The target was a cyclophilin TM1367-like domain-containing protein, or possibly one domain of it.

Target sequence: MKITIAIEDEEFAATFTKEFSPKTVEKIVDSLPIESEVMTWGDEVYFDIPVEMEEENAKETVSKGDLGYWPAGRTLCIFYGKTPLSESEENIIPASAVNIVGRIAEPDRLKRIDPKGGERIRVSEWY

Starting minibinder sequence: SLEEEARAAIRVAVEVLRAGKDARAEIADVLYVFKQASRVGPEERKRAYELSDEFDEIVIELAQ

A model of the two together, with the target as the first chain:
Amino acid sequence: MKITIAIEDEEFAATFTKEFSPKTVEKIVDSLPIESEVMTWGDEVYFDIPVEMEEENAKETVSKGDLGYWPAGRTLCIFYGKTPLSESEENIIPASAVNIVGRIAEPDRLKRIDPKGGERIRVSEWY
Amino acid sequence: SLEEEARAAIRVAVEVLRAGKDARAEIADVLYVFKQASRVGPEERKRAYELSDEFDEIVIELAQ
Repeated sequence: MKITIAIEDEEFAATFTKEFSPKTVEKIVDSLPIESEVMTWGDEVYFDIPVEMEEENAKETVSKGDLGYWPAGRTLCIFYGKTPLSESEENIIPASAVNIVGRIAEPDRLKRIDPKGGERIRVSEWY
Repeated sequence: SLEEEARAAIRVAVEVLRAGKDARAEIADVLYVFKQASRVGPEERKRAYELSDEFDEIVIELAQ
């Protein structure tokens, strides 16, 4: 499913995929559009979403560009580089296992924007 | 206060990191508190961002 992720006035193409966490993806899609506020942890943004879901094939490592859902935090995450626990971009370590729900295009552009926290974020269907 | 809760959570995570142990659960707790604090008001939000920046550096230093 094609979606748009907007951080302030910067728009990113993204996709949801049901390959790993189909139930989580369905709940997120049913909640669109989502508006929230960014927090950061290294090269990861995370933000509240109105979705409650348990672990669903959760992964303890992720790839650059992954979208993950953090069950305990009820939070959507965007990984665009190393977290403080990561030694390389080839093995990105989230603080908690995440349900993989999709990917964002242009993770290097997100890194260049370098969010600081407090940015408004919107997740919506792509038109 | 949520700043006091955040600092207490940070101390727990630092203690686990300094012991050379897996601190992911403790770090996740810190990130959760930062998120909660950022939702309270402008002053709490500013403090949460400042503490978050400080915490990133601490984790990089102690885990790597």

All structures and binding outcomes described here were computed predictions, with no experimental measurement behind them.

Round 1 tested Arg45Ile in the binder's third helix, where arginine formed a salt bridge with target Glu37. The variant was predicted to bind far worse and was discarded. It could not be placed reliably on the target. A branched hydrocarbon probably suited this acidic neighbourhood poorly, although one lost bridge may not explain so large an effect.

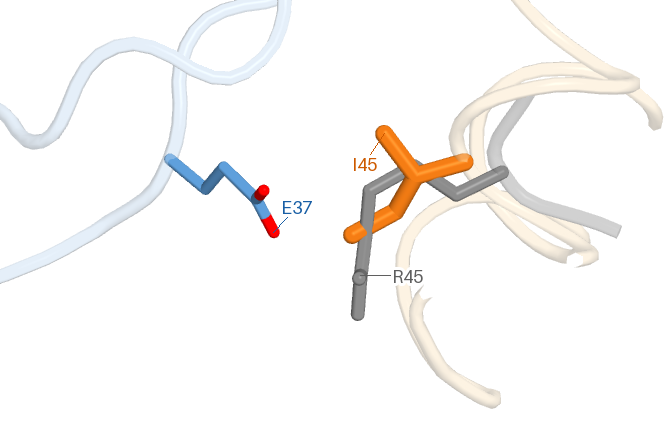
Arg45Ile near target Glu37, with the variant overlaid on the earlier pose (old side chain gray, new orange, target residues blue). Each close-up shows one of several predicted models, with close polar atoms joined by dashes; the text counts only contacts that most of the models share.

Round 2 combined Tyr32Phe, Tyr49His, Phe55Tyr and Asp56Glu. Tyr32 lay against target Gly73, and Phe55 grazed target Trp41. Tyr49 covered target Met39, Gly117 and Gly118, hydrogen-bonding to Glu37 and the Gly118 backbone. Asp56 touched target Trp41 and Pro84 and hydrogen-bonded to the Gly42 backbone. Predicted affinity was severely compromised, and the set was dropped. No dependable binding geometry emerged, and no single substitution could be blamed.

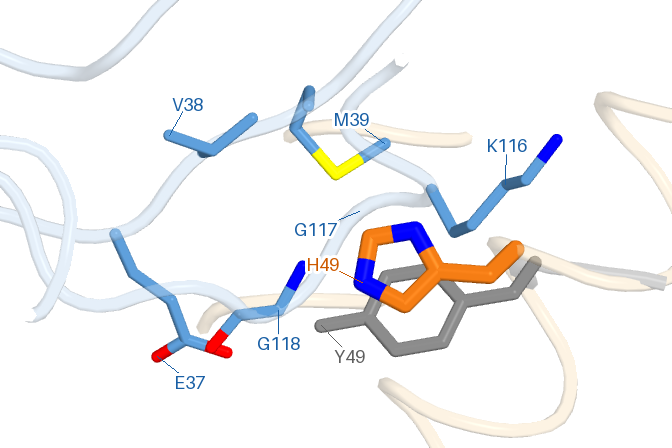
Tyr49His with target Glu37, Met39, Gly117 and Gly118.

Round 3 introduced Leu31Asn, Tyr49Arg, Asp56Tyr and Ile60Trp. Leu31, in helix 2, sat against target Trp41, Tyr46 and Trp70, with a backbone hydrogen bond to Tyr46. Ile60 touched target Pro84, and Tyr49 and Asp56 lay as before. This variant was expected to bind much less tightly than the working design and was rejected. Its placement was uncertain. A polar amide among aromatic rings and two bulky residues beside target Pro84 were both plausible liabilities.

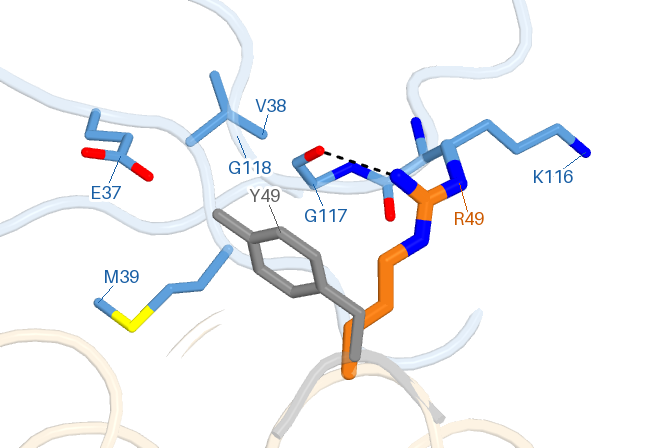
Tyr49Arg with target Glu37, Met39, Gly117 and Gly118.

Round 4 made Phe34Met, Lys35Ile, Asp56Ile and Gln64Thr. Phe34 brushed target Met39 and Tyr46. Lys35 lay along target Tyr46, paired with Asp48 and hydrogen-bonded to the Gly73 backbone. Asp56 bonded to the target's Gly42 backbone, and Gln64 to that of Pro84 and Ser86. With these applied, contact was predicted to weaken greatly, and none was kept. No credible complex resulted, perhaps because neither isoleucine could supply the polar interactions it replaced.

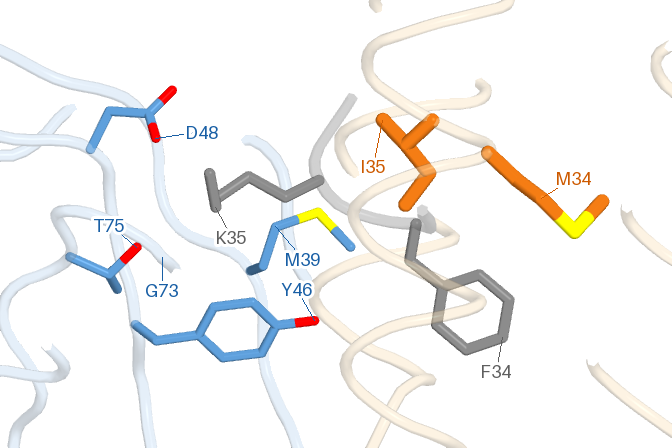
Lys35Ile and Phe34Met overlaid on the earlier pose, near target Met39, Tyr46, Asp48 and Gly73.

Round 5 tested Ala28Ile in helix 2, where alanine rested on target Ala95. The variant was predicted to bind far worse and was set aside. Isoleucine reached target Trp70 as well as Ala95, but binder Arg24 and Ile27 lost Ala95, and Leu31 lost its hydrogen bond to target Tyr46. The extra bulk probably propped the helix away from a closely fitting surface.

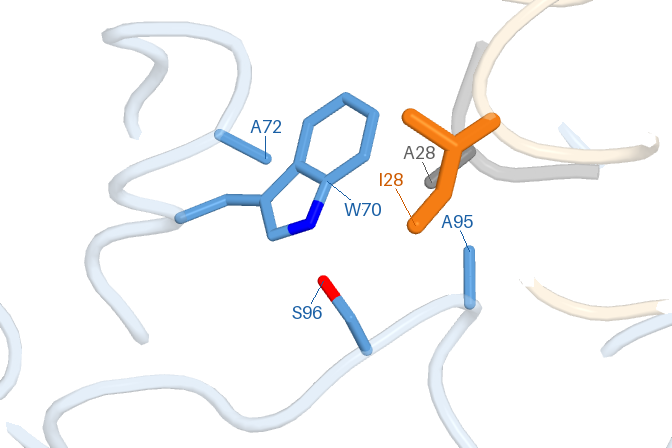
Ala28Ile with target Trp70, Ala72, Ala95 and Ser96.

Round 6 tested Ser38Pro near the end of helix 2, where serine made only glancing contact with target Glu37 and Met39. Predicted affinity improved, and the variant became the working design. Proline packed against target Glu37. Binder Phe34 settled onto target Met39, while Lys35 gained target Thr75 and gave up its packing, though not its salt bridge, with Asp48. Proline usually disrupts helices, but so near the end it may have shaped the backbone to seat its neighbours better.

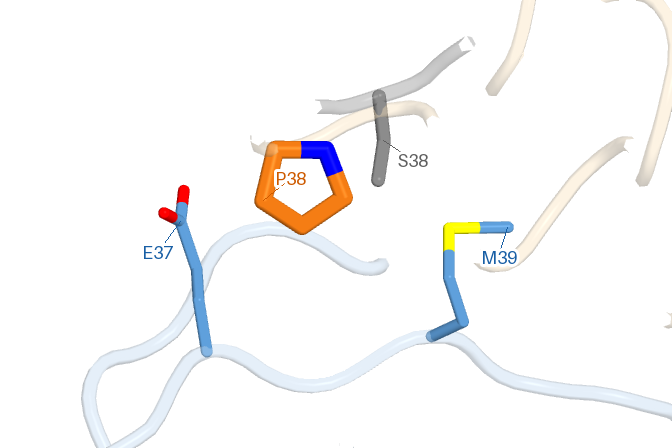
Ser38Pro with target Glu37 and Met39.

Round 7 combined Pro38Ala, Arg39Gln, Val59Leu and Gln64Arg. Pro38 touched target Glu37, Arg39 paired with target Asp48, Val59 rested on target Pro84 and Leu85, and Gln64 now only skimmed target Pro84 and Glu87. The variant was expected to bind far less tightly and was not retained. Ala38 lost target Glu37, Gln39 offered only a hydrogen bond to Asp48, Leu59 traded Leu85 for Trp41, and Arg64 found no stable partner. Binder Asp56 and Ile60 also left target Pro84, and Leu31 lost its hydrogen bond, suggesting that both contacting helices had shifted.

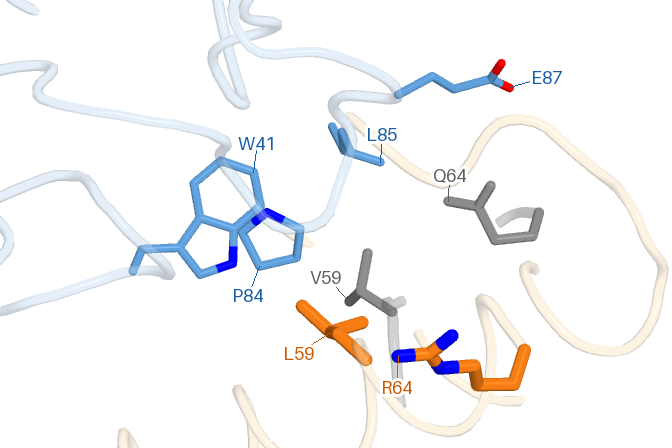
Val59Leu and Gln64Arg with target Trp41, Pro84, Leu85 and Glu87.

Round 8 introduced Lys35Tyr, Tyr49Met, Asp56Val and Val59Trp. Lys35 paired with target Asp48 beside Tyr46, Gly73 and Thr75, while Tyr49 covered target Met39, Gly117 and Gly118. Asp56 and Val59 flanked target Pro84. Contact was predicted to weaken sharply, so the working design stood. The model gave no trustworthy pose. Lost polar contacts or crowding by the new rings could each have contributed.

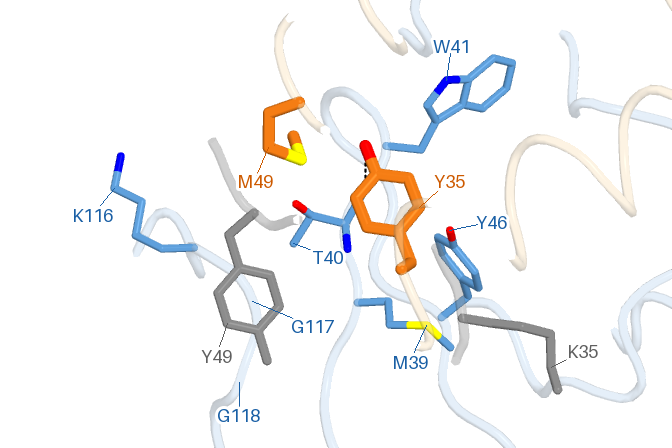
Lys35Tyr and Tyr49Met with target Met39, Tyr46, Gly117 and Gly118.

Round 9 made Phe34Met, Val40Ala, Ile60Val and Ala63Arg. Phe34 touched target Met39, Ile60 touched target Pro84, Ala63 just reached target Leu85, and Val40 lay in a loop without lasting target contact. The variant was predicted to bind better, and all four substitutions were carried forward. Met34 and Val60 kept their predecessors' partners, and Ala40 remained free. Arg63 extended over target Leu85 and Glu87, despite the like charge of nearby Lys82, and binder Asp56 gained a hydrogen bond to target Trp41. These additions may have outweighed the losses, which included the bond from binder Lys35 to target Gly73 and the bridge from Arg45 to target Glu37. No substitution could be credited alone.

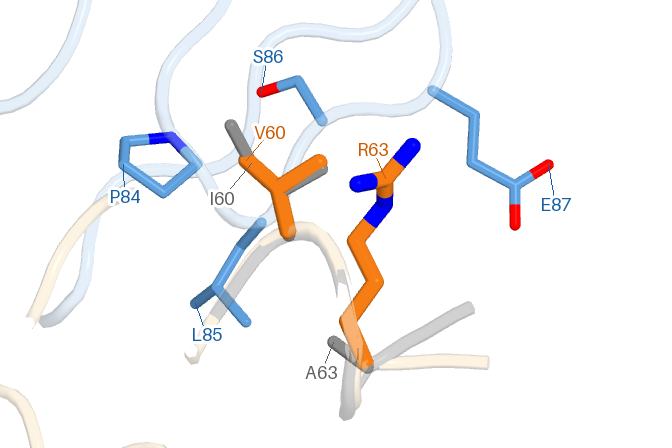
Ala63Arg and Ile60Val with target Pro84, Leu85, Ser86 and Glu87.

Round 10 combined Tyr32Phe, Ser52Lys, Leu62Ala and Arg63Ser. Tyr32 lay on target Gly73, Ser52 grazed target Met39 and Thr40, Leu62 had no regular target partner, and Arg63 covered target Leu85 and Glu87. Predicted affinity was reduced, and the set was dropped. Phe32 kept target Gly73, and Lys52 gained packing on Met39 and a bond to the Thr40 backbone. Ala62 stayed free, while Ser63 scarcely reached the target loop. That lost coverage was a plausible but unisolated cause.

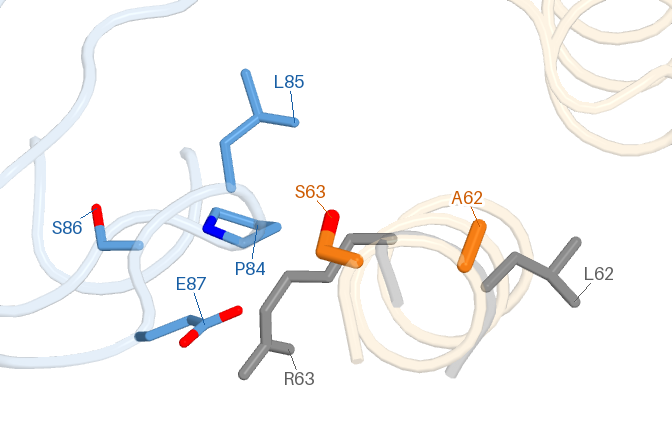
Arg63Ser and Leu62Ala with target Pro84, Leu85, Ser86 and Glu87.

Round 11 introduced Arg24Asn, Leu31Phe, Asp56Ile and Arg63Val. Arg24 paired with target Glu60, bonded to the Glu60 and Pro94 backbones and touched Leu85. Leu31 occupied the target's aromatic patch, Asp56 bonded to target Trp41 and Gly42, and Arg63 covered target Leu85 and Glu87. The variant was expected to bind far less tightly and was discarded. No convincing pose was found, possibly because three charged contact residues disappeared while a larger ring crowded the patch.

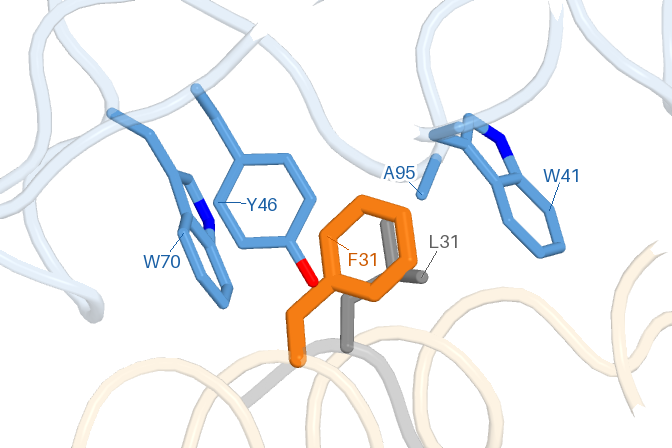
Leu31Phe with target Trp41, Tyr46, Trp70 and Ala95.

Round 12 tested Glu4Arg in helix 1, where glutamate had no persistent target contact. Contact was predicted to remain essentially unchanged, and the substitution was not adopted. Arginine likewise engaged nothing, so the charge reversal was probably too remote to matter.

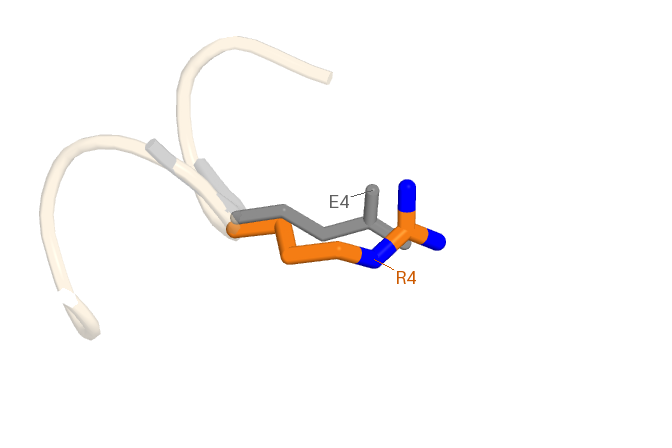
Glu4Arg, with no target residue close enough to be drawn.

Round 13 made Arg24Lys, Ser52Leu, Asp56Val and Arg63Lys. Arg24 engaged target Glu60, Leu85 and Pro94, and Ser52 lightly touched target Met39 and Thr40. Asp56 and Arg63 lay as in round 11. The variant was predicted to bind far worse and was rejected. Lys24 kept the salt bridge but not the backbone bond to target Glu60, and Lys63 paired with target Glu87. Leu52, Val56 and binder Phe55 packed on target Trp41, while Val59 lost target Leu85. The added hydrophobic contact apparently did not offset the losses, notably both hydrogen bonds at binder position 56.

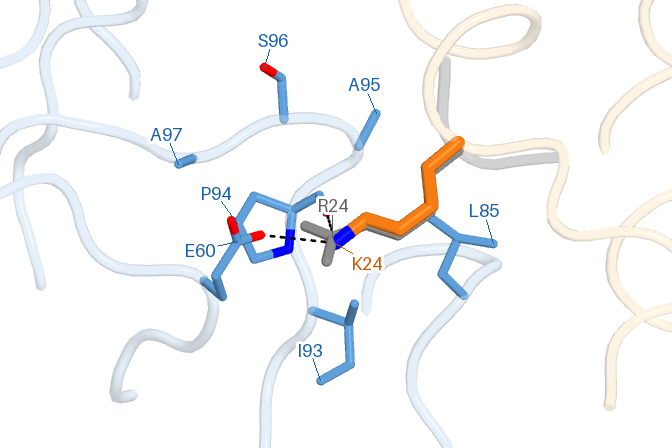
Arg24Lys with target Glu60, Leu85, Pro94 and Ala95.

Round 14 tested Tyr32Phe alone, at the helix 2 ring lying on target Gly73. Predicted affinity was about the same, and tyrosine was retained. Phenylalanine preserved the contact, and binder Arg63 gained a bond to the target's Ser86 backbone. The hydroxyl thus seemed dispensable, making this substitution an unlikely cause of the declines in rounds 2 and 10.

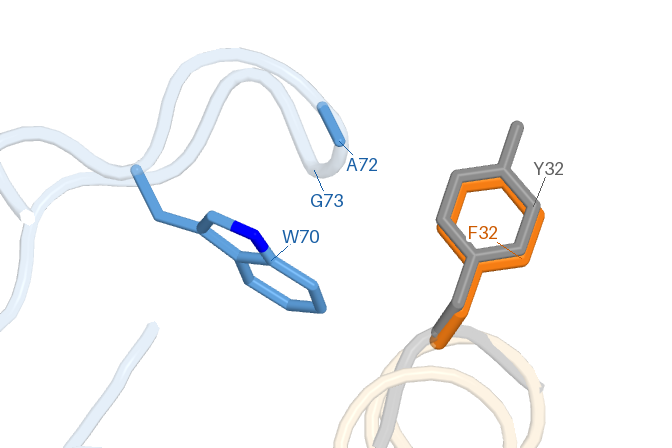
Tyr32Phe with target Trp70, Ala72 and Gly73.

Round 15 tested Tyr49Asp in helix 3, where tyrosine covered target Met39 and Gly117 and bonded to the Gly118 backbone. The variant was expected to bind far less tightly and was discarded. Aspartate made no lasting contact. Binder Leu31 and Lys35 lost their packing on target Tyr46, although Arg45 regained its bridge to target Glu37. Tyrosine's broad ring probably anchored the binder on this flat, glycine-containing surface.

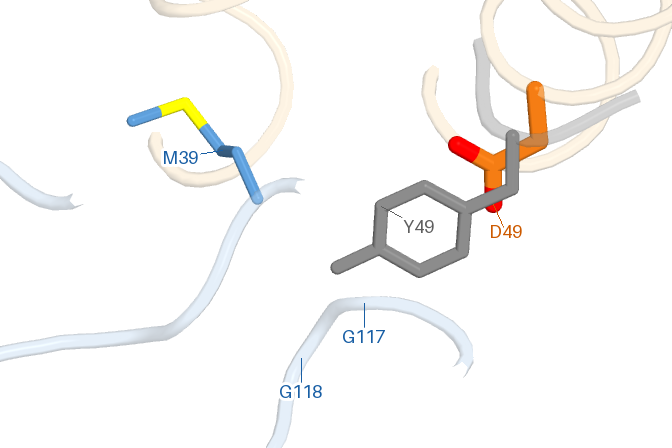
Tyr49Asp with target Met39, Gly117 and Gly118.

Round 16 tested Lys35Met, where lysine touched target Tyr46 and Gly73 and paired with Asp48. Contact was predicted to weaken, and lysine was kept. Methionine packed against target Tyr46, Phe47, Asp48 and Thr75 but could not form the salt bridge. Binder Leu31 lost its hydrogen bond, and Tyr49 switched its own from target Gly118 to Glu37. Charge pairing here appeared to matter more than broader packing.

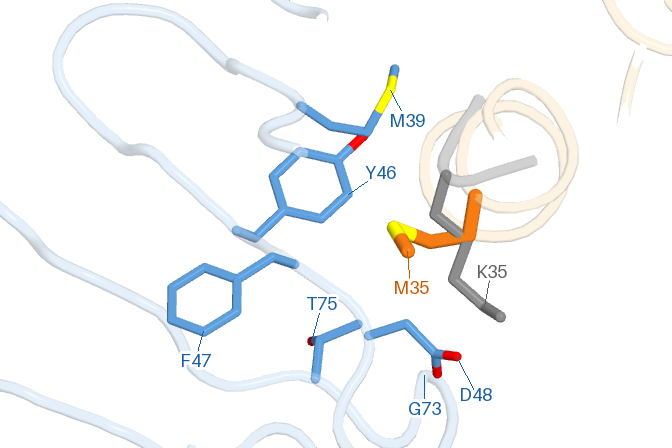
Lys35Met with target Tyr46, Phe47, Asp48 and Thr75.

The best design was that of round 9, carrying Phe34Met, Ser38Pro, Val40Ala, Ile60Val and Ala63Arg. Its interface was modelled with confidence, and it was predicted to bind far better than the starting design.

Final sequence: SLEEEARAAIRVAVEVLRAGKDARAEIADVLYVMKQAPRAGPEERKRAYELSDEFDEIVVELRQ

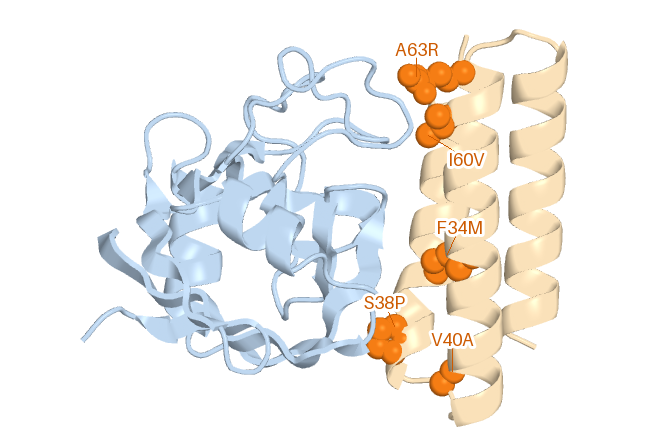
The final complex, with the target pale blue, the binder pale orange and side chains differing from the start as orange spheres.

Overall, the predictions favored hydrophobic packing bordered by specific polar contacts. In binder helix 2, Ile27 and Leu31 covered the target surface formed by Trp41, Tyr46, Trp70 and Leu85. They favored a small residue at binder position 28, either Tyr or Phe at 32, and proline at 38. Positive charges at binder positions 24, 35 and 39 met target Glu60 and Asp48. In helix 3, they favored Tyr49 over target Met39 and Gly117, and arginine over isoleucine at 45. Support for hydrogen-bonding Asp56, compact valines at 59 and 60 against target Pro84, and a long Arg63 came only from combined substitutions, although every variant lacking Asp56 fared far worse. The predictions disfavored adding bulk at binder position 28, exchanging the Tyr49 ring for a short acid, and trading polar anchors for extra hydrophobic contact.